The target was a two-component response regulator from Legionellaceae.

Target sequence: MTLEKKSPYILLVDDNNEVREALIWALEYAGYVTVGVKNGQEALNFLEKNPLPAVIFLDLMMPVLDGMEFREKKKLSLRIKNITTIITSAKTNLEKMEKMPHEIFLSKPFDLNDLLRILTNYIDQNQIEWTDCIAIQE

Starting binder: MSRRERRRKFKRAQRRKIKKVERKLKRSIKELEEADREYGPLDPRLSRRLKYRIAKLKEALRILKNVKFD

Predicted complex (target, then binder):
Amino acid sequence: MTLEKKSPYILLVDDNNEVREALIWALEYAGYVTVGVKNGQEALNFLEKNPLPAVIFLDLMMPVLDGMEFREKKKLSLRIKNITTIITSAKTNLEKMEKMPHEIFLSKPFDLNDLLRILTNYIDQNQIEWTDCIAIQE
Amino acid sequence: MSRRERRRKFKRAQRRKIKKVERKLKRSIKELEEADREYGPLDPRLSRRLKYRIAKLKEALRILKNVKFD
């Protein structure tokens, strides 16, 4: 029995259209493939229907309960609990939280270069050849 | 066309799109700041919502301005 393989893309979870779009453009310029969803429930729905991402980027400055509910459901799912999850929020909020396995805290405001540095540990930047993952999604 | 040439062409197109989005964000921020200045004193709930919106747009603009173009 083989664990489900992770595909080399980033799932972005952020309720603000402009921030989500800015991250998508910045990350794609850096050579990453990204998919954006607007909340934790859409993230769960997407994960049920699609190949697993290498990294989840979760902004807890959307309605906090929705992001926390996502964290709880992720923790309970054998399929997705081990996906590396970058969590962004205010420093004071992150200091009150207990970090779960496979979570990385990135306090706001964050430097794009710090995010890119983290990502190199989990995804190759030059994913232009990720046509196999795109073809699967058709 | 070579892989290197395709990547350079893609990056040039993305740079143009990023700059267009930056200009749109700057314009939207300016409009919301003007609205807060004009109507915010009359309605504190509106002012809080405008300030939150402005902060999110400024976050988006900061992300894009940090992109290093080659």

Every structure and binding outcome here was computed, and none was measured in an experiment.

In simulations of the complex, the Q14I/R62Y/I63W variant was predicted to bind less favorably than the starting design. Originally, binder Q14 lay against the target's W25, R62 touched the target's P109 and hydrogen-bonded to its F110 backbone, and I63 rested on the target's A22 and L23. The variant could not be placed reliably on the target. Tryptophan may have been too bulky at position 63, but no single substitution could be blamed, and the starting design remained the current lead.

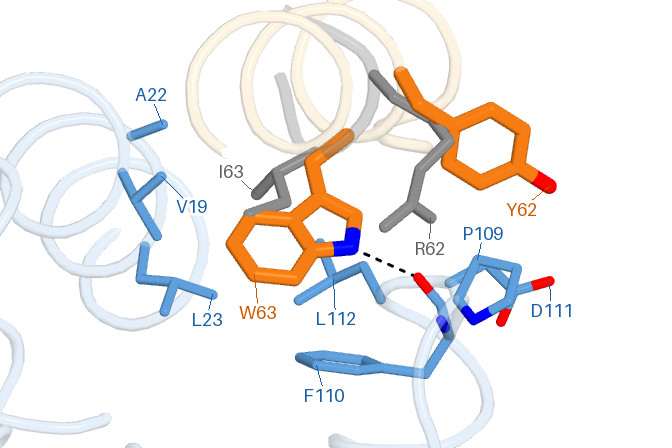
I63W and R62Y near target A22, L23, P109 and F110, with old side chains in gray, new ones in orange and target residues in blue. The close-ups each come from a single predicted structure, whose polar contacts are dashed; some don't hold up in repeat predictions, and the text doesn't count them.

With Q14L alone, the binder's hold on the target was predicted to tighten greatly. Glutamine had contacted only the target's W25, whereas leucine reached its E28 and Y29 as well. A nonpolar side chain probably suited this patch because it could cover two aromatic rings without burying a polar amide. This variant became the current lead.

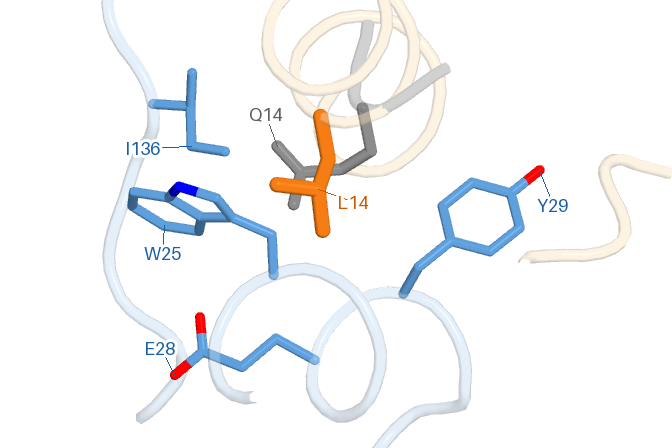
Q14L beside the target's W25, E28 and Y29.

Incorporating N66Q left the predicted affinity about the same. Asparagine already touched the target's L112, and glutamine, longer by one methylene, kept that contact while adding a hydrogen bond to the L112 backbone. Elsewhere, binder R6 and F10 met the target's W130 and I128, respectively, but binder E59 came near the like-charged target D59. These changes brought no clear net benefit, and the variant was set aside.

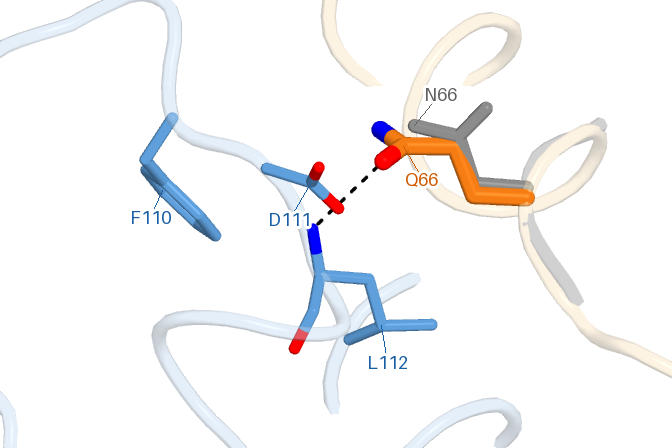
N66Q next to the target's F110, D111 and L112.

The E22I/E34R/N66Q variant was predicted to bind more favorably than the current lead. Binder Q66 again hydrogen-bonded to the backbone of target L112, and binder L64 gained a contact with target W25. Neither position 22 nor 34 of the binder touched the target consistently, before or after. Since N66Q alone had made little difference, replacing the glutamates may have helped indirectly, through overall charge or helix packing, though the contacts did not settle this. All three substitutions were carried forward.

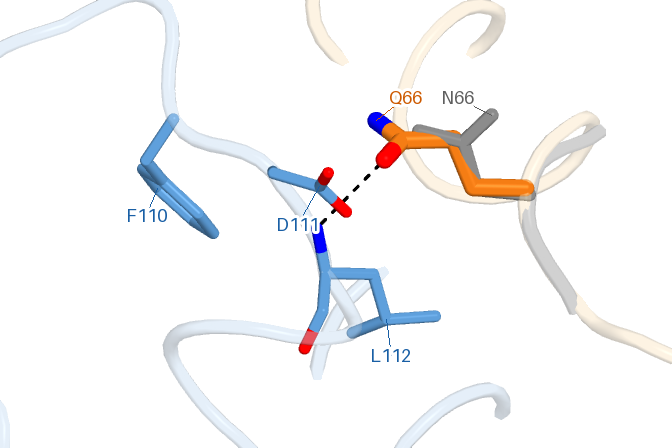
The N66Q substitution of E22I/E34R/N66Q, with target F110, D111 and L112.

With F69I in place, the binder's modelled grip loosened. Phenylalanine, in the binder's tail, had leaned on the target's Y29, while isoleucine only grazed it. A broad, flat ring probably reached and covered the tyrosine more easily than a shorter, branched side chain could. The current lead kept F69.

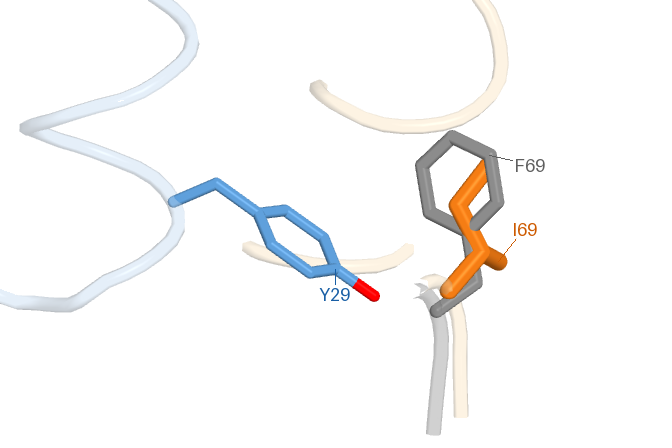
F69I beside the target's Y29.

Introducing K17F/K56Y/Q66W sharply reduced the predicted affinity. In the current lead, binder K17 lay against target W25, binder K56 touched target N16 near the like-charged target K108, and binder Q66 bonded to the backbone of target L112. No dependable bound arrangement emerged for the variant, so its new contacts were unknown. Three aromatic groups may have been more than the interface could accommodate, and none was kept.

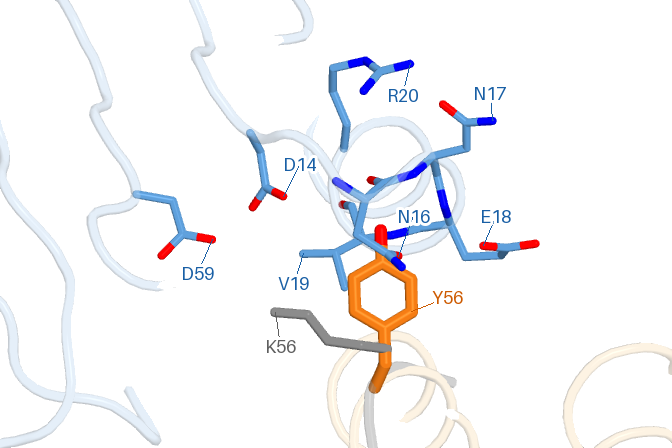
K56Y, with the variant laid onto the earlier design's pose, near target D14, N16, V19 and D59.

In the simulated complex, I18K/K56R/R62A was computed to bind far less favorably than the current lead. Binder R56 formed salt bridges with the target's D14, D15 and D59, although it remained near target K108. However, binder K18 put a charged side chain against target W25 where isoleucine had been, and A62 lost the arginine's contacts with target P109 and F110. The backbone hydrogen bond from binder D70 to target Y29 also disappeared. Together these costs seemed to outweigh the new salt bridges, and the variant was dropped.

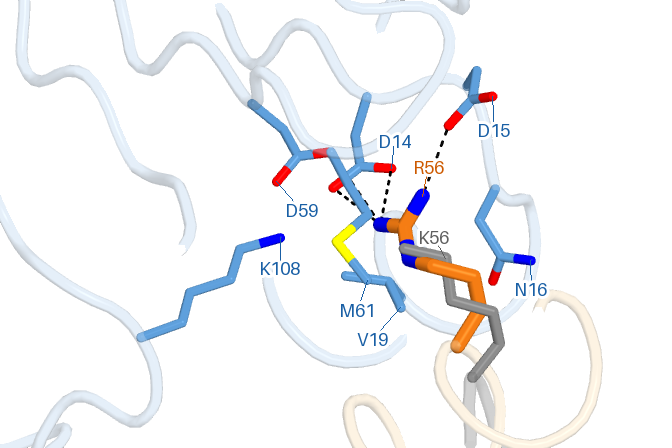
K56R among the target's D14, D15, D59 and K108.

Once R3Y/L14W/I63L was present, the binder's hold was predicted to weaken greatly. Binder Y3 lost the arginine's hydrogen bond to the backbone of target I128. Binder W14 still met target W25, E28 and Y29, but L63 sat on the target's F110 and L112 instead of its A22 and L23, and the whole binder shifted. The larger ring at 14 or the altered branching at 63 could have disturbed the fit, though their effects were not separated. The current lead stood.

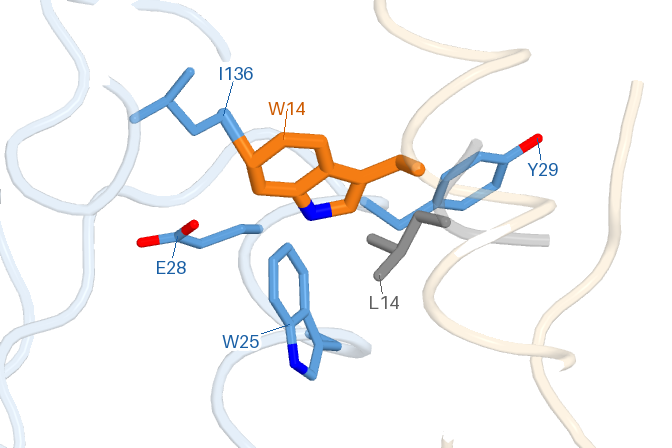
L14W against the target's W25, E28 and Y29.

Adding L42K did not appreciably alter the computed affinity. Neither leucine nor lysine made a lasting target contact from this site on the binder's first helix, which probably explained why so different a side chain was tolerated. The current lead was unchanged.

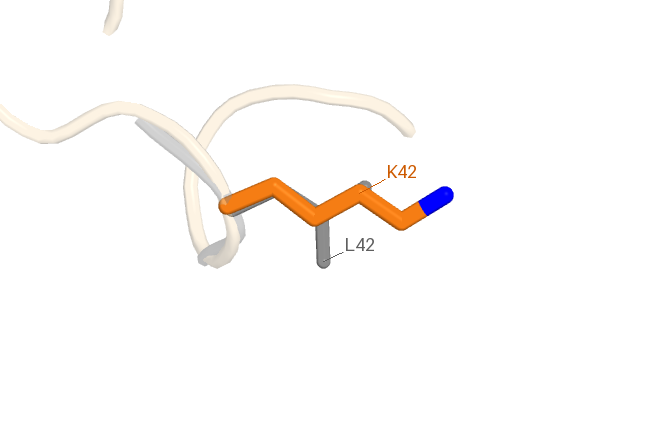
L42K, with no target residue close enough to be drawn.

The R45E variant was predicted to bind about as favorably as the current lead. It reversed a charge on the binder's second helix, but neither side chain engaged the target steadily. The charge here apparently mattered little, and the substitution was not adopted.

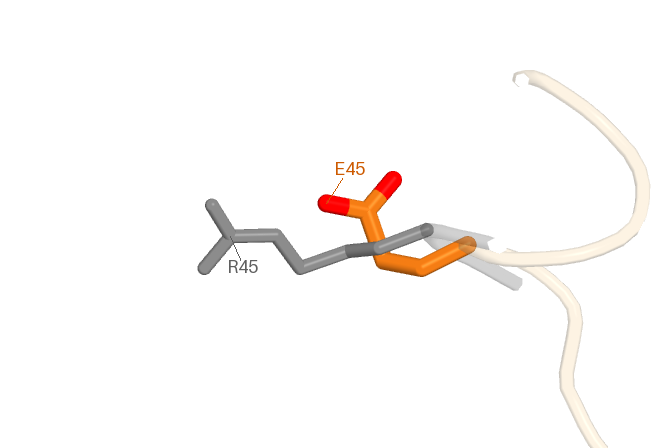
R45E, with no target residue near enough to show.

With R7Y/Q66N/D70N, the predicted hold on the target loosened. Binder Y7 gained a contact with target W130, where arginine had made no steady one. Meanwhile, binder N66 lost the hydrogen bond to the target's L112 backbone, and binder N70 kept its backbone bond to target Y29 but lost the aspartate's additional bond to that residue. The polar losses may have outweighed the new aromatic contact, but the cause was not isolated. The variant was discarded.

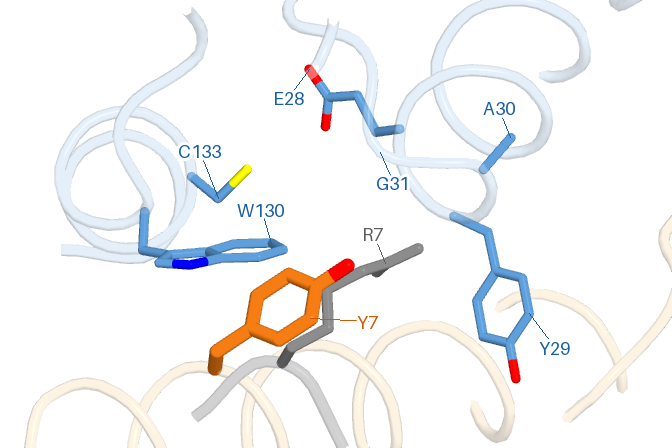
R7Y near the target's E28, Y29 and W130.

Incorporating K19E made little difference to the expected affinity. This charge reversal fell on the binder's first helix, at a position with no persistent target contact in either form, so there was presumably little to gain or lose. The current lead stayed as it was.

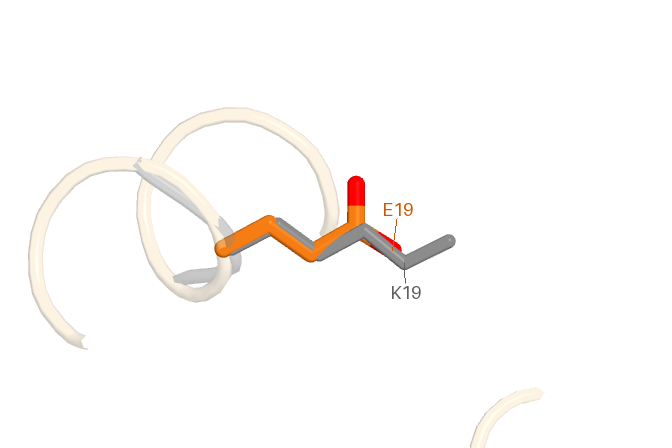
K19E, with no target residue within drawing range.

Simulations predicted that the Q66W variant would bind less favorably than the current lead. Tryptophan spread across the target's A26, Y29, A30, L112 and L116 and hydrogen-bonded to its N113, but gave up glutamine's bond to the L112 backbone. That bond had added little when N66Q was tried alone, so the strain of fitting a large ring seemed a likelier explanation. Touching more of the target did not guarantee a better design, and Q66 stayed.

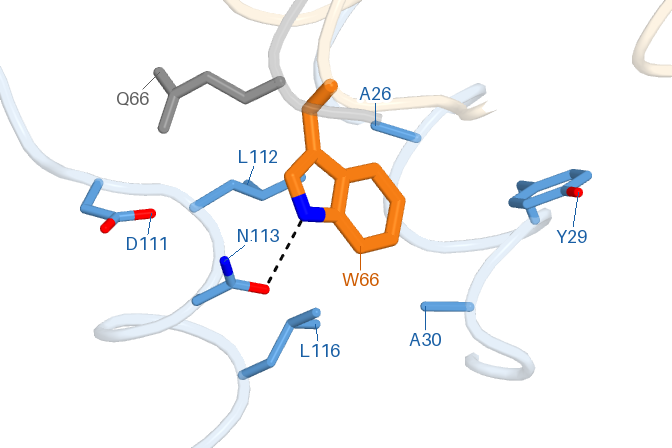
Q66W among the target's A26, Y29, L112, N113 and L116.

When L64K was present, the binder's modelled hold weakened markedly. Leucine had rested on the target's A22 and W25. Lysine kept those neighbors and formed a salt bridge with target E21, while binder K56 gained bridges to target D14 and D15 and binder L14 lost touch with target E28. Burying a charge on a nonpolar patch means stripping away its water, which probably cost more than the ion pairs returned. Leucine was retained.

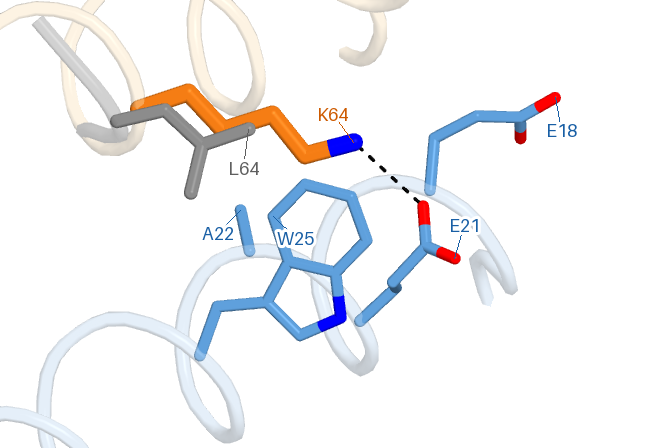
L64K beside the target's E21, A22 and W25.

Introducing E59V reduced the predicted affinity. The binder's glutamate had touched target V19 and formed a salt bridge with target K108, despite lying near the acidic target D14. Valine kept only the V19 contact, and binder F10 and R62 also slipped off target E28 and P109, respectively. The glutamate's reach and charge were apparently worth the nearby repulsion, and it remained in the current lead.

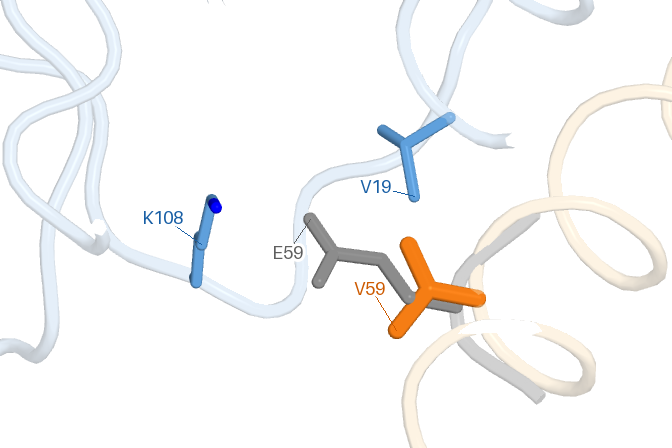
E59V next to the target's V19 and K108.

In the modelled complex, R3K/R15E/D70N bound about as favorably as the current lead. Binder K3 lost the hydrogen bond to the backbone of target I128, position 15 only brushed target Y29 with either side chain, and N70 this time preserved the aspartate's hydrogen bonding to that tyrosine. Binder L64 also lost its contact with target W25. The result suggested that neither the I128 bond nor a negative charge at binder position 70 was essential. The variant was not taken forward.

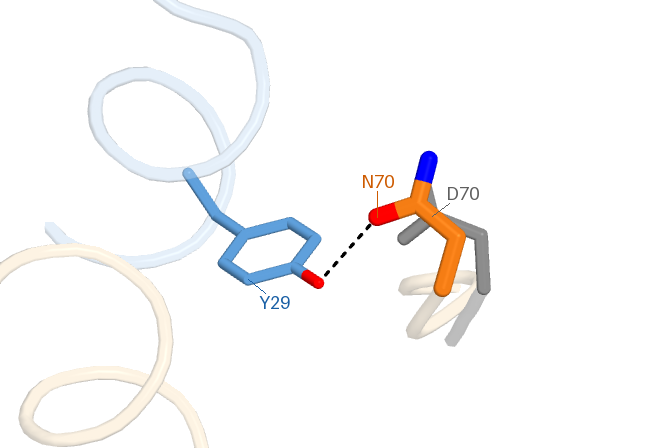
D70N beside the target's Y29.

With K19E/V21G/L42K in place, the binder's hold was predicted to tighten. Binder V21 had pressed against target W25, which glycine scarcely reached, and binder L25 gained a contact with target E18. Binder positions 19 and 42 still made no steady contact. Because K19E and L42K had each been neutral alone, V21G was the likeliest contributor, perhaps by letting the first helix settle closer, although a combined effect could not be excluded. This variant became the current lead.

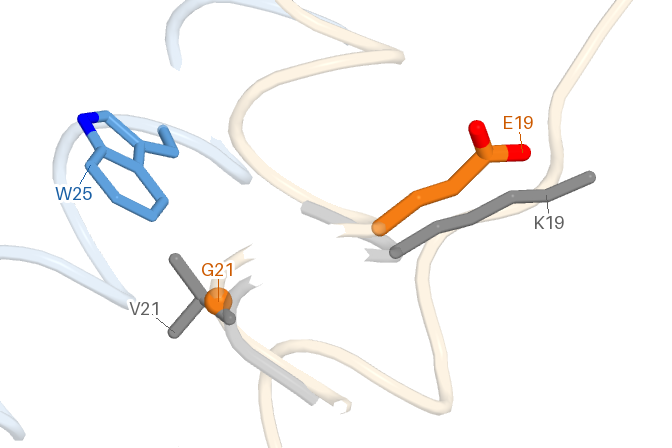
V21G and K19E, shown with the target's W25.

Incorporating R3W/R62Q/F69Y left the computed affinity roughly unchanged. Binder W3 gave up the bond to target I128 and only skimmed target W130, while binder Q62 lost the arginine's contacts with target P109 and F110. Binder Q66 picked up a hydrogen bond to that F110 backbone, possibly compensating, and binder Y69 kept an aromatic ring against target Y29. These substitutions were not kept.

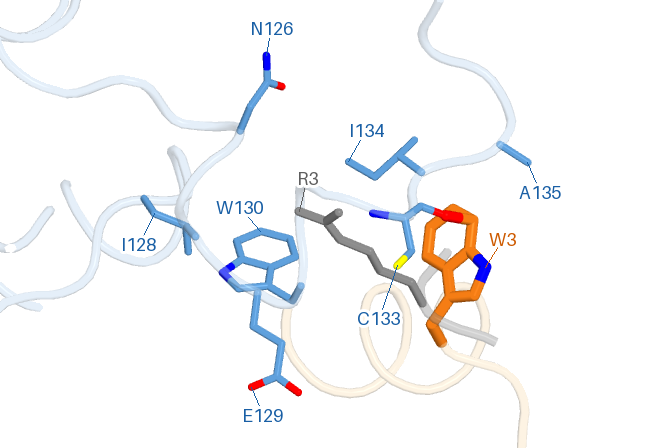
R3W near the target's I128, E129 and W130.

The best design overall was therefore the K19E/V21G/L42K variant, which also carried Q14L and E22I/E34R/N66Q. It was predicted to bind far more favorably than the starting design, and its interface was modelled with confidence.

Final binder: MSRRERRRKFKRALRRKIEKGIRKLKRSIKELERADREYGPKDPRLSRRLKYRIAKLKEALRILKQVKFD

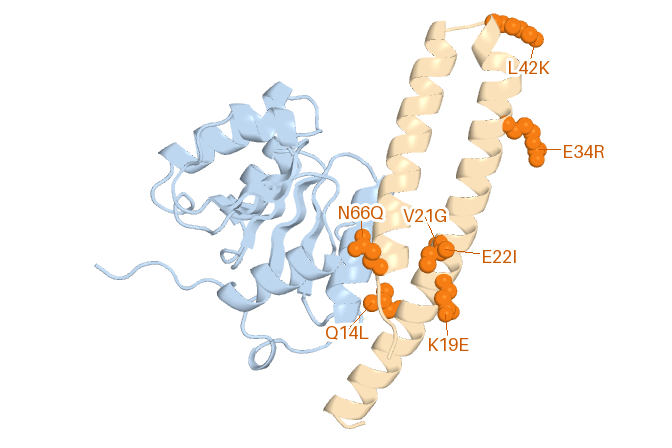
The final complex, with the target in pale blue, the binder in pale orange and side chains that differ from the start as orange spheres.

The predictions favored a binder that covered the target's helical face around A22, L23, W25 and Y29 with moderately sized nonpolar side chains. The clearest cases were leucine at binder positions 14 and 64, joined by an aromatic ring at 69. Binder I18, A60, I63 and V67 completed the nonpolar surface, though none was varied alone. Glycine at binder position 21 and the replacement of glutamates at 22 and 34 were favored only as parts of combinations.

Around that core, the models favored glutamate at binder position 59 to pair with target K108. The best design also paired binder R53 with target E18 and used binder R62 and Q66 to bond to the backbone of target F110 and L112, though neither bond was shown to be essential. Single charge changes away from the interface, at binder positions 19, 42 and 45, mattered little. The predictions argued against lysine at 64, tryptophan at 66, valine at 59, isoleucine at 69 and several bulky substitutions at once in the heart of the interface. Extra contacts and salt bridges were no reliable guide to predicted affinity when a side chain's size or polarity suited its surroundings poorly.